# A nanobody on the helix and strand face of YgiN

The surface this nanobody covers on quinol monooxygenase YgiN, from Pseudonocardia endophytica, is a helical stretch, the strand that follows it and a corner of an earlier helix. Every structure and binding outcome here comes from computation, and none has been measured.

Target sequence: MVARYRTAPADADDVARLLVDYAPQVRDEPGCVSFVAARSPDDPASFVLLEHYRDQSAFDQHVNSEHYAAVARDKIRPLLTERAVEFYDTVE

Starting nanobody: QVQLVESGGGLVQAGGSLRLSCAASGSTHDFIEAGWYRQAPGKQRELVAAINIDGGLYYADSVKGRFTLSRDNAKNTVYLQMNSLKPEDTAVYYCNVDYTLMYWGQGTQVTVSS

In silico complex, binder last:
């Protein structure tokens, strides 16, 4: 799963801090293989999240988690001007 | 492509009620995750009410007990019933219902006078 975020410039640092708080909580999910949140060095209001869950059940548990609701939905999402998500299967 | 139309805003006196509607069109997606947000002048946008993927309801503390979120899947519409309105509820209200692609529409203005 690849998520792309854009913020208003004034909100970019807040979103970065929220992602720093959020990422360890996602990685602690039993079904999370990896989670990387990155900020563009050339456009500080642009972020990409590289997320890998073991299967659909693991992803469903992720979006139903307390930290998803409390941080990703409730705090990060209102600060985004754009959000896009694309799903992939690993080739391996 | 989902198209969203917010409506039902207006001018109301404190203690009054409004019902906001968010109609989705051009999509066959279920409302897996839906929310109402608001932005007052000079403030950041905040979440007001949401339905989680599992169907659980969330309300911000500032509106809990006064606002009710509901949906009508037959009409592809999400509602926000706002009762006991206060001047601090004055904002532009936005909906969002698509998990994979989010953008903000023009919203609907709610103005609560004292």
């Amino acid at each position: 799963m690849v998520a792309r975020y854009r913020t208003a410039p004034a909100d970019a640092d807040d979103v970065a801090r929220l992602l720093v708080d959020y990422a360890p909580q996602v990685r602690d999910e039993p079904g999370c293989v990896s989670f990387v949140a990155a900020r563009s060095p050339d456009d500080p209001a642009s972020f990409v999240l590289l997320e890998h869950y073991r299967d659909q059940s693991a992803f469903d548990q992720h979006v139903n988690s307390e930290h998803y609701a409390a941080v990703a939905r409730d705090k990060i999402r209102p600060l985004l001007t754009e959000r896009a998500v694309e799903f992939y299967d690993t080739v391996e | 492509q989902v198209q969203l139309v917010e409506s039902g805003g207006g001018l109301v006196q404190a203690g009054g009620s409004l019902r906001l509607s968010c109609a989705a069109s051009g999509s066959t997606h279920d409302f897996i995750e839906a929310g109402w947000y608001r932005q007052a002048p000079g403030k950041q946008r905040e979440l007001v009410a949401a339905i989680n993927i599992d169907g659980g309801l969330y309300y911000a503390d500032s509106v809990k007990g006064r606002f009710t979120l509901s949906r009508d899947n037959a009409k592809n519409t999400v509602y926000l019933q706002m009762n006991s309105l206060k001047p601090e509820d004055t904002a532009v209200y936005y909906c969002n219902v698509d998990y994979t692609l989010m953008y903000w529409g023009q919203g609907t203005q709610v103005t609560v006078s004292s």

Numbering runs sequentially along each chain, not by an antibody scheme. Substitutions are always in the binder, and each step is compared with the baseline, the best design so far.

## The binder's three loops

Step 1. Does N52G make this nanobody a weaker binder?

Result: Not weaker, just about equivalent in the prediction, so the baseline stays. N52 in CDR2 hydrogen-bonds to target R73, while glycine makes no steady contact. That bond appears dispensable.

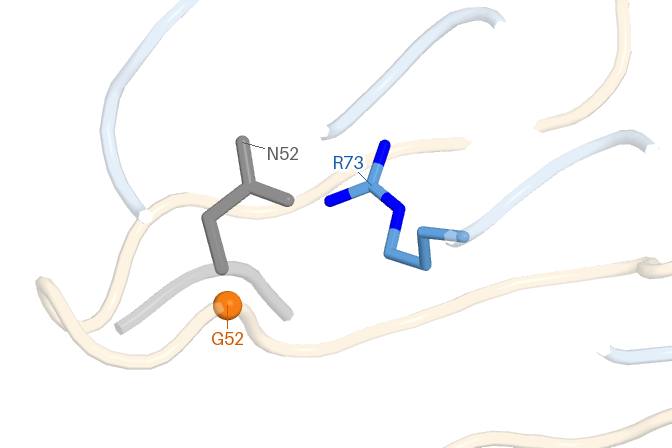
N52G beside target R73, with the old side chain gray, the new one orange and target residues blue, as in all close-ups. These views use one predicted model apiece and draw its polar contacts as dashes; some don't hold up in repeat predictions, and the text doesn't count them.

Step 2. Y58K/T100F/M102R: keep, cut or indifferent?

Result: Cut; predicted binding worsens. In the baseline, Y58 rests on target R73, T100 pairs backbone to backbone with target V85, and M102 does so with R83 while packing on R77, L80 and E82. The variant cannot be placed reliably. An arginine between two target arginines may be repelled, but no substitution is isolated.

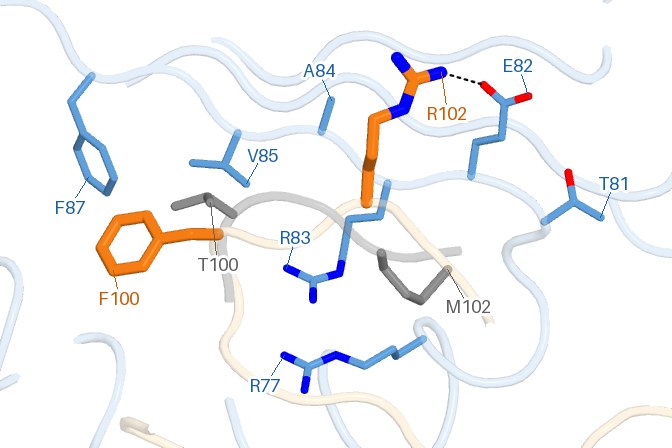
M102R and T100F beside target R77, R83, V85 and F87.

Step 3. Should we expect T28I/N52G to boost binding?

Result: Yes, a large boost is predicted, and this becomes the baseline. Since N52G alone changes little, the difference points to T28I in CDR1, alone or in concert with glycine. Yet neither residue at 28 steadily touches the target, so the effect is presumably indirect.

G52 only grazes target R73. Binder D98 gains a salt bridge to target R77 and binder R45 a hydrogen bond to the P78 backbone, while binder Y99 leaves F59 and F87.

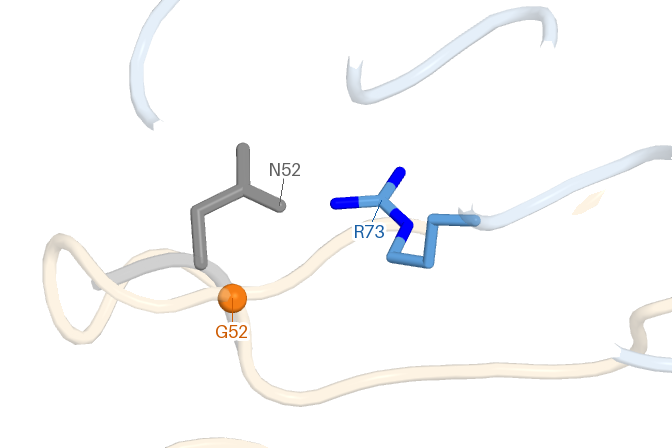
N52G beside target R73.

## Around the target's arginines

Step 4. Would D98Y/L101S weaken binding?

Result: Yes, the prediction is a much weaker binder, and both are dropped. D98 in CDR3 forms salt bridges with target R77 and R83, and L101 lies against target A84. No dependable pose emerges for the variant. Losing an acid that serves two arginines is a plausible cause, though serine also removes a hydrophobic side chain.

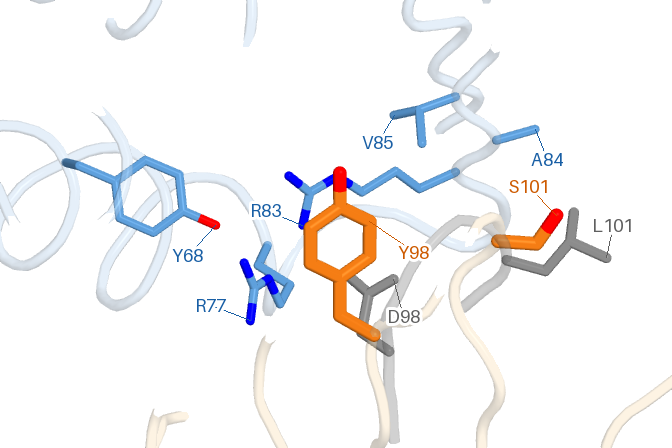
D98Y and L101S near target R77, R83 and A84.

Step 5. What is the call on E33R/A50G/G52N?

Result: Cut; computed binding falls sharply. E33 in CDR1 hydrogen-bonds to target Y68 and forms a salt bridge with R77, whereas arginine finds no steady partner. G50 loses alanine's light touch on target R73, and N52 merely brushes it. Charge reversal near target arginines is the likeliest culprit, though it is not tested alone.

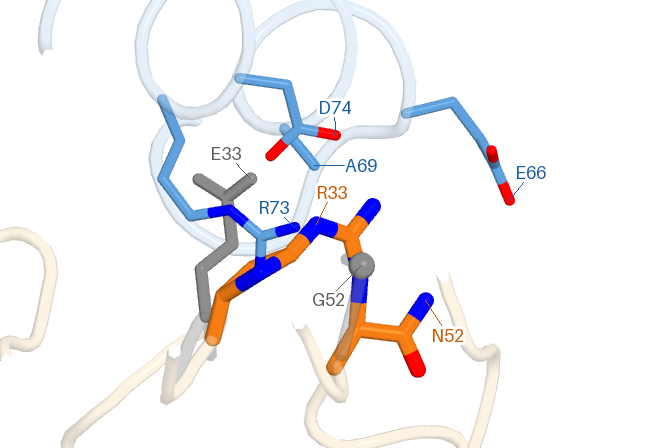
E33R and G52N near target E66, A69, R73 and D74, with the old binder laid onto the new pose.

Step 6. Is L101R likely to improve binding?

Result: No, expect a decline, so leucine stays. Both side chains pack on target A84, but binder R45 loses its hydrogen bond to the target's P78 backbone. The local contacts do not explain the loss.

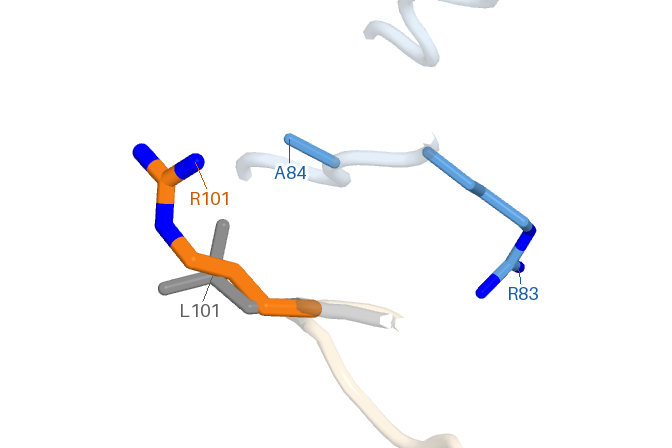
L101R beside target R83 and A84.

## CDR2 and the target's helical stretch

Step 7. Do we get a weaker binder with I53K?

Result: Yes, far weaker by prediction, and it is dropped. I53 packs against target V63, and with lysine the pose becomes uncertain. A charged side chain probably suits this hydrophobic contact poorly.

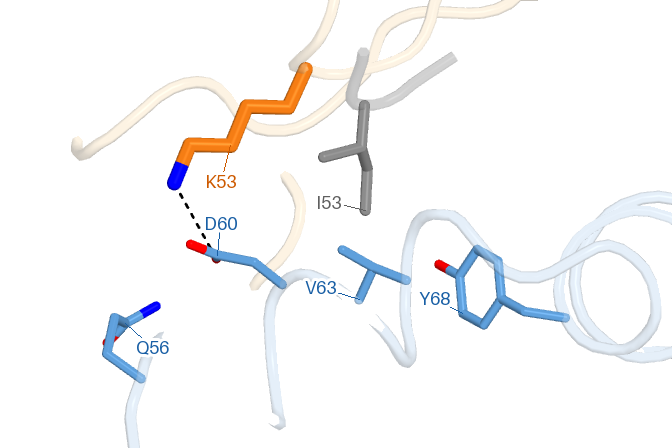
I53K near target Q56, D60, V63 and Y68.

Step 8. Keep Y58R, cut it, or call it indifferent?

Result: Keep; modelled binding improves, giving a new baseline. Tyrosine packs on target R73. Arginine retains that contact, adds A69 and forms salt bridges with E66 and D74. These two acids apparently outweigh the like charge of R73 nearby. Binder E33 also gains a salt bridge to R73, while binder Y99 loses its backbone hydrogen bond to R83.

The lysine tried here in step 2 came with two other substitutions, so we cannot say whether it would serve.

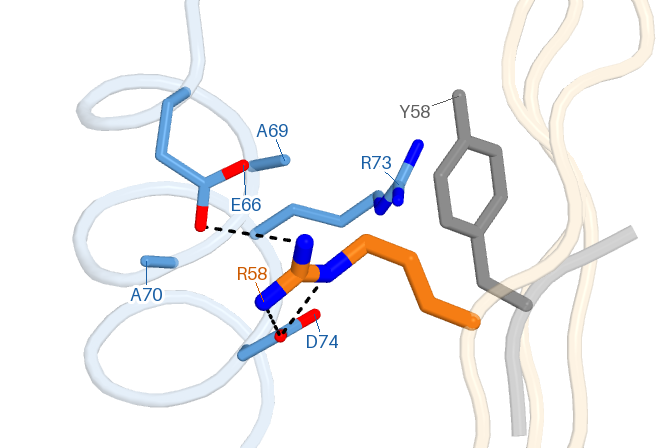
Y58R among target E66, A69, A70, R73 and D74.

## CDR1 and its neighbors

Step 9. Should F31Y/E33D/T100S boost binding?

Result: No, expect a steep decline, and the baseline holds. Position 31 makes no steady contact either way. D33 keeps the salt bridge to target R77 but loses the one to R73 and the contacts with Y68. S100 keeps the backbone bond to target V85 but no longer packs on F87. Both shortened side chains may lack the reach, and we cannot divide the blame.

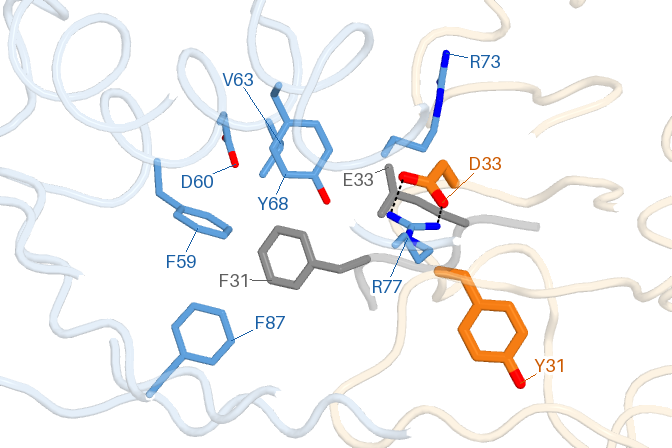
E33D and F31Y near target V63, Y68, R73 and R77.

Step 10. Does F31S/I32Y/L101R leave us with a weaker binder?

Result: Not weaker; predicted to be stronger, in fact, and all three join the baseline. Positions 31 and 32 have no steady target contact before or after. R101 only skims target R83 and A84, where leucine packed on A84, and binder R58 shifts its packing from target R73 to A70.

L101R alone was unfavorable on an earlier baseline, so the CDR1 pair may be helping through loop shape. The contacts do not settle this.

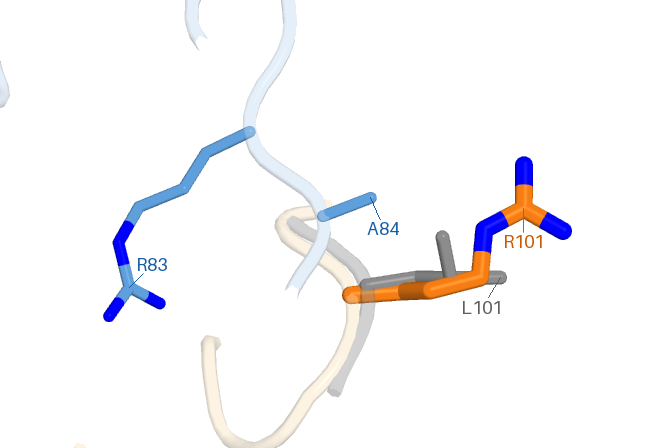
L101R beside target R83 and A84.

Step 11. Where do we stand on E33Y/I51V/Y99L: keep or cut?

Result: Cut; predicted binding is much worse. Y33 lies against target R73 and R77 but forms neither of glutamate's salt bridges, and the Y68 hydrogen bond goes. V51 gives up a faint contact with R73, while position 99 hardly reaches target R83 with either residue. Packing at 33 seems a poor replacement for charge pairing, though the other substitutions may contribute.

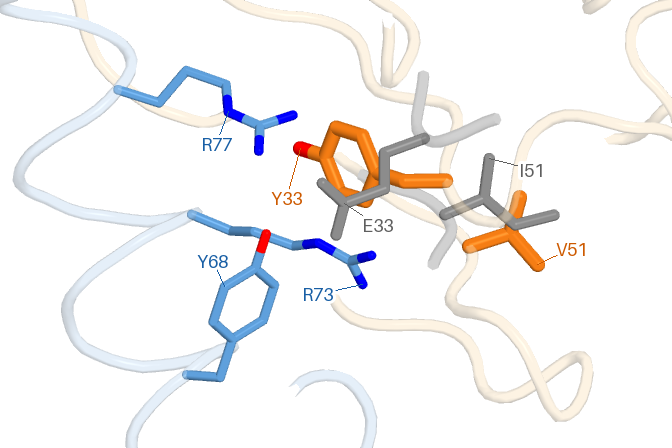
E33Y and I51V near target Y68, R73 and R77.

## The strand edge and the R73 patch

Step 12. Can we expect a boost from T100Q?

Result: No, expect little change, so threonine stays. Glutamine preserves both the backbone bond to target V85 and the packing on F87. A bond between backbones need not depend on a particular side chain.

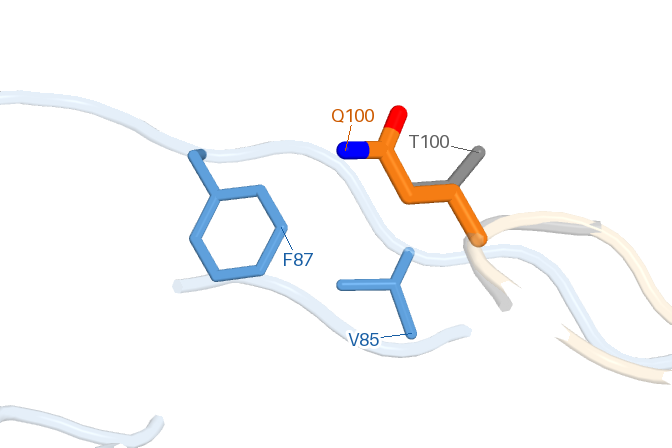
T100Q beside target V85 and F87.

Step 13. Is the binder weaker with E33L/A50W?

Result: Yes, much weaker as modelled, and both are discarded. The baseline has E33 engaging target Y68, R73 and R77, with A50 against R73. The variant has no trustworthy pose. Leucine cannot form those polar bonds and tryptophan may crowd R73, so either could be responsible.

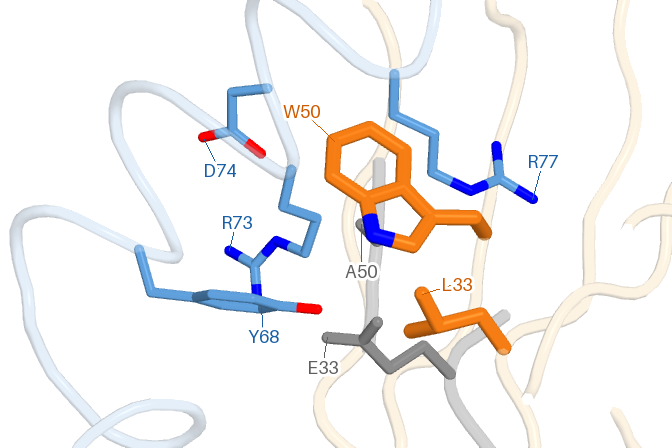
E33L and A50W near target Y68, R73, D74 and R77.

Step 14. And G56I/N96S/Y99L: keep, cut or indifferent?

Result: Cut; computed binding drops a long way. Position 56 makes no steady contact in either form, S96 loses a marginal one with target R77, and L99, like tyrosine, scarcely meets target R83. Further off, binder E33 and Y37 lose their bonds to target R73, and binder D54 leaves N64. The substitutions may disturb the loops that position these residues. Y99L features in two large losses but is never isolated.

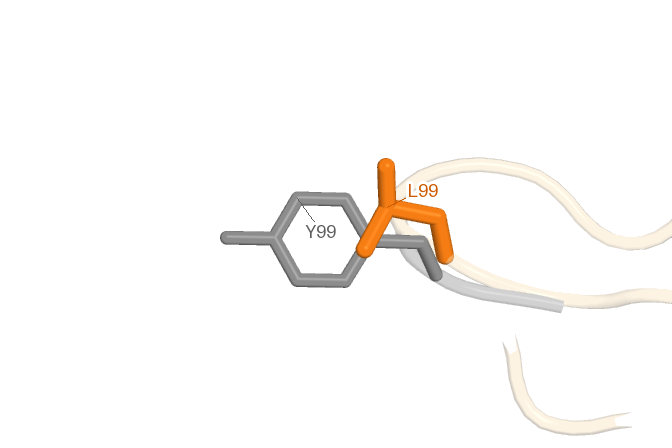
Y99L, with no target residue close enough to be drawn.

Step 15. Should we look for a gain from T100L?

Result: No, predicted binding is about level, and threonine remains. Leucine keeps the backbone bond and the contact with target F87, and adds packing on V85. The extra hydrophobic contact brings no evident benefit.

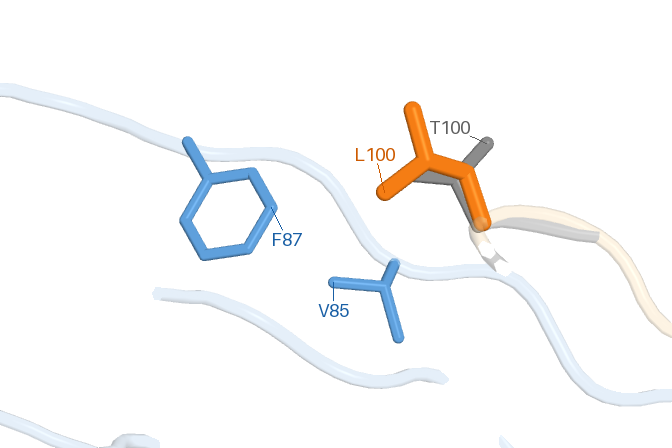
T100L beside target V85 and F87.

Step 16. Does G52E weaken the binder?

Result: Yes, a weaker binder is predicted, so glycine stays. Glutamate turns a glancing contact with target R73 into packing and a salt bridge, while binder R58 loses its contact with A70. Since binder E33 already pairs with R73, a second acid may not repay the cost of shedding its water. Uncharged glycine and asparagine would largely avoid that cost.

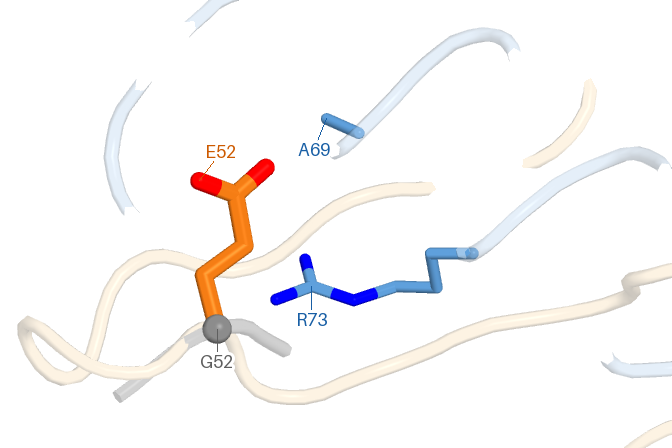
G52E beside target A69 and R73.

## What this target wants

The best design is the one from step 10, carrying T28I/F31S/I32Y/N52G/Y58R/L101R. It is predicted to bind far better than the start, with a confidently modelled interface.

Final nanobody: QVQLVESGGGLVQAGGSLRLSCAASGSIHDSYEAGWYRQAPGKQRELVAAIGIDGGLRYADSVKGRFTLSRDNAKNTVYLQMNSLKPEDTAVYYCNVDYTRMYWGQGTQVTVSS

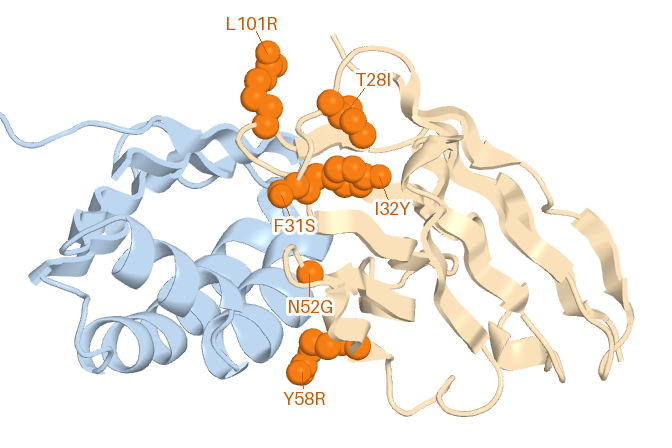
The final complex, with the target pale blue, the binder pale orange and side chains that differ from the start as orange spheres.

The predictions favor matching charges at specific sites: binder E33 against target Y68, R73 and R77, binder D98 against R77 and R83, and binder R58 against E66 and D74. Every variant replacing E33 or D98 fares far worse, though always alongside other substitutions.

Along the strand, the favored design pairs the backbones of binder T100 and M102 with target V85 and R83. Threonine, glutamine and leucine serve equally at 100. Framework residues Y37, Q44, R45 and W104 hold target P78 to L80, with Q44 also reaching D11 and D14, but these are never varied.

The predictions also favor hydrophobic I53, a small A50 and an uncharged residue at 52, along with I28 and the S31/Y32/R101 combination, whose benefits the contacts leave unexplained. They argue against lysine at 53, glutamate at 52, and the assumption that one more contact always helps.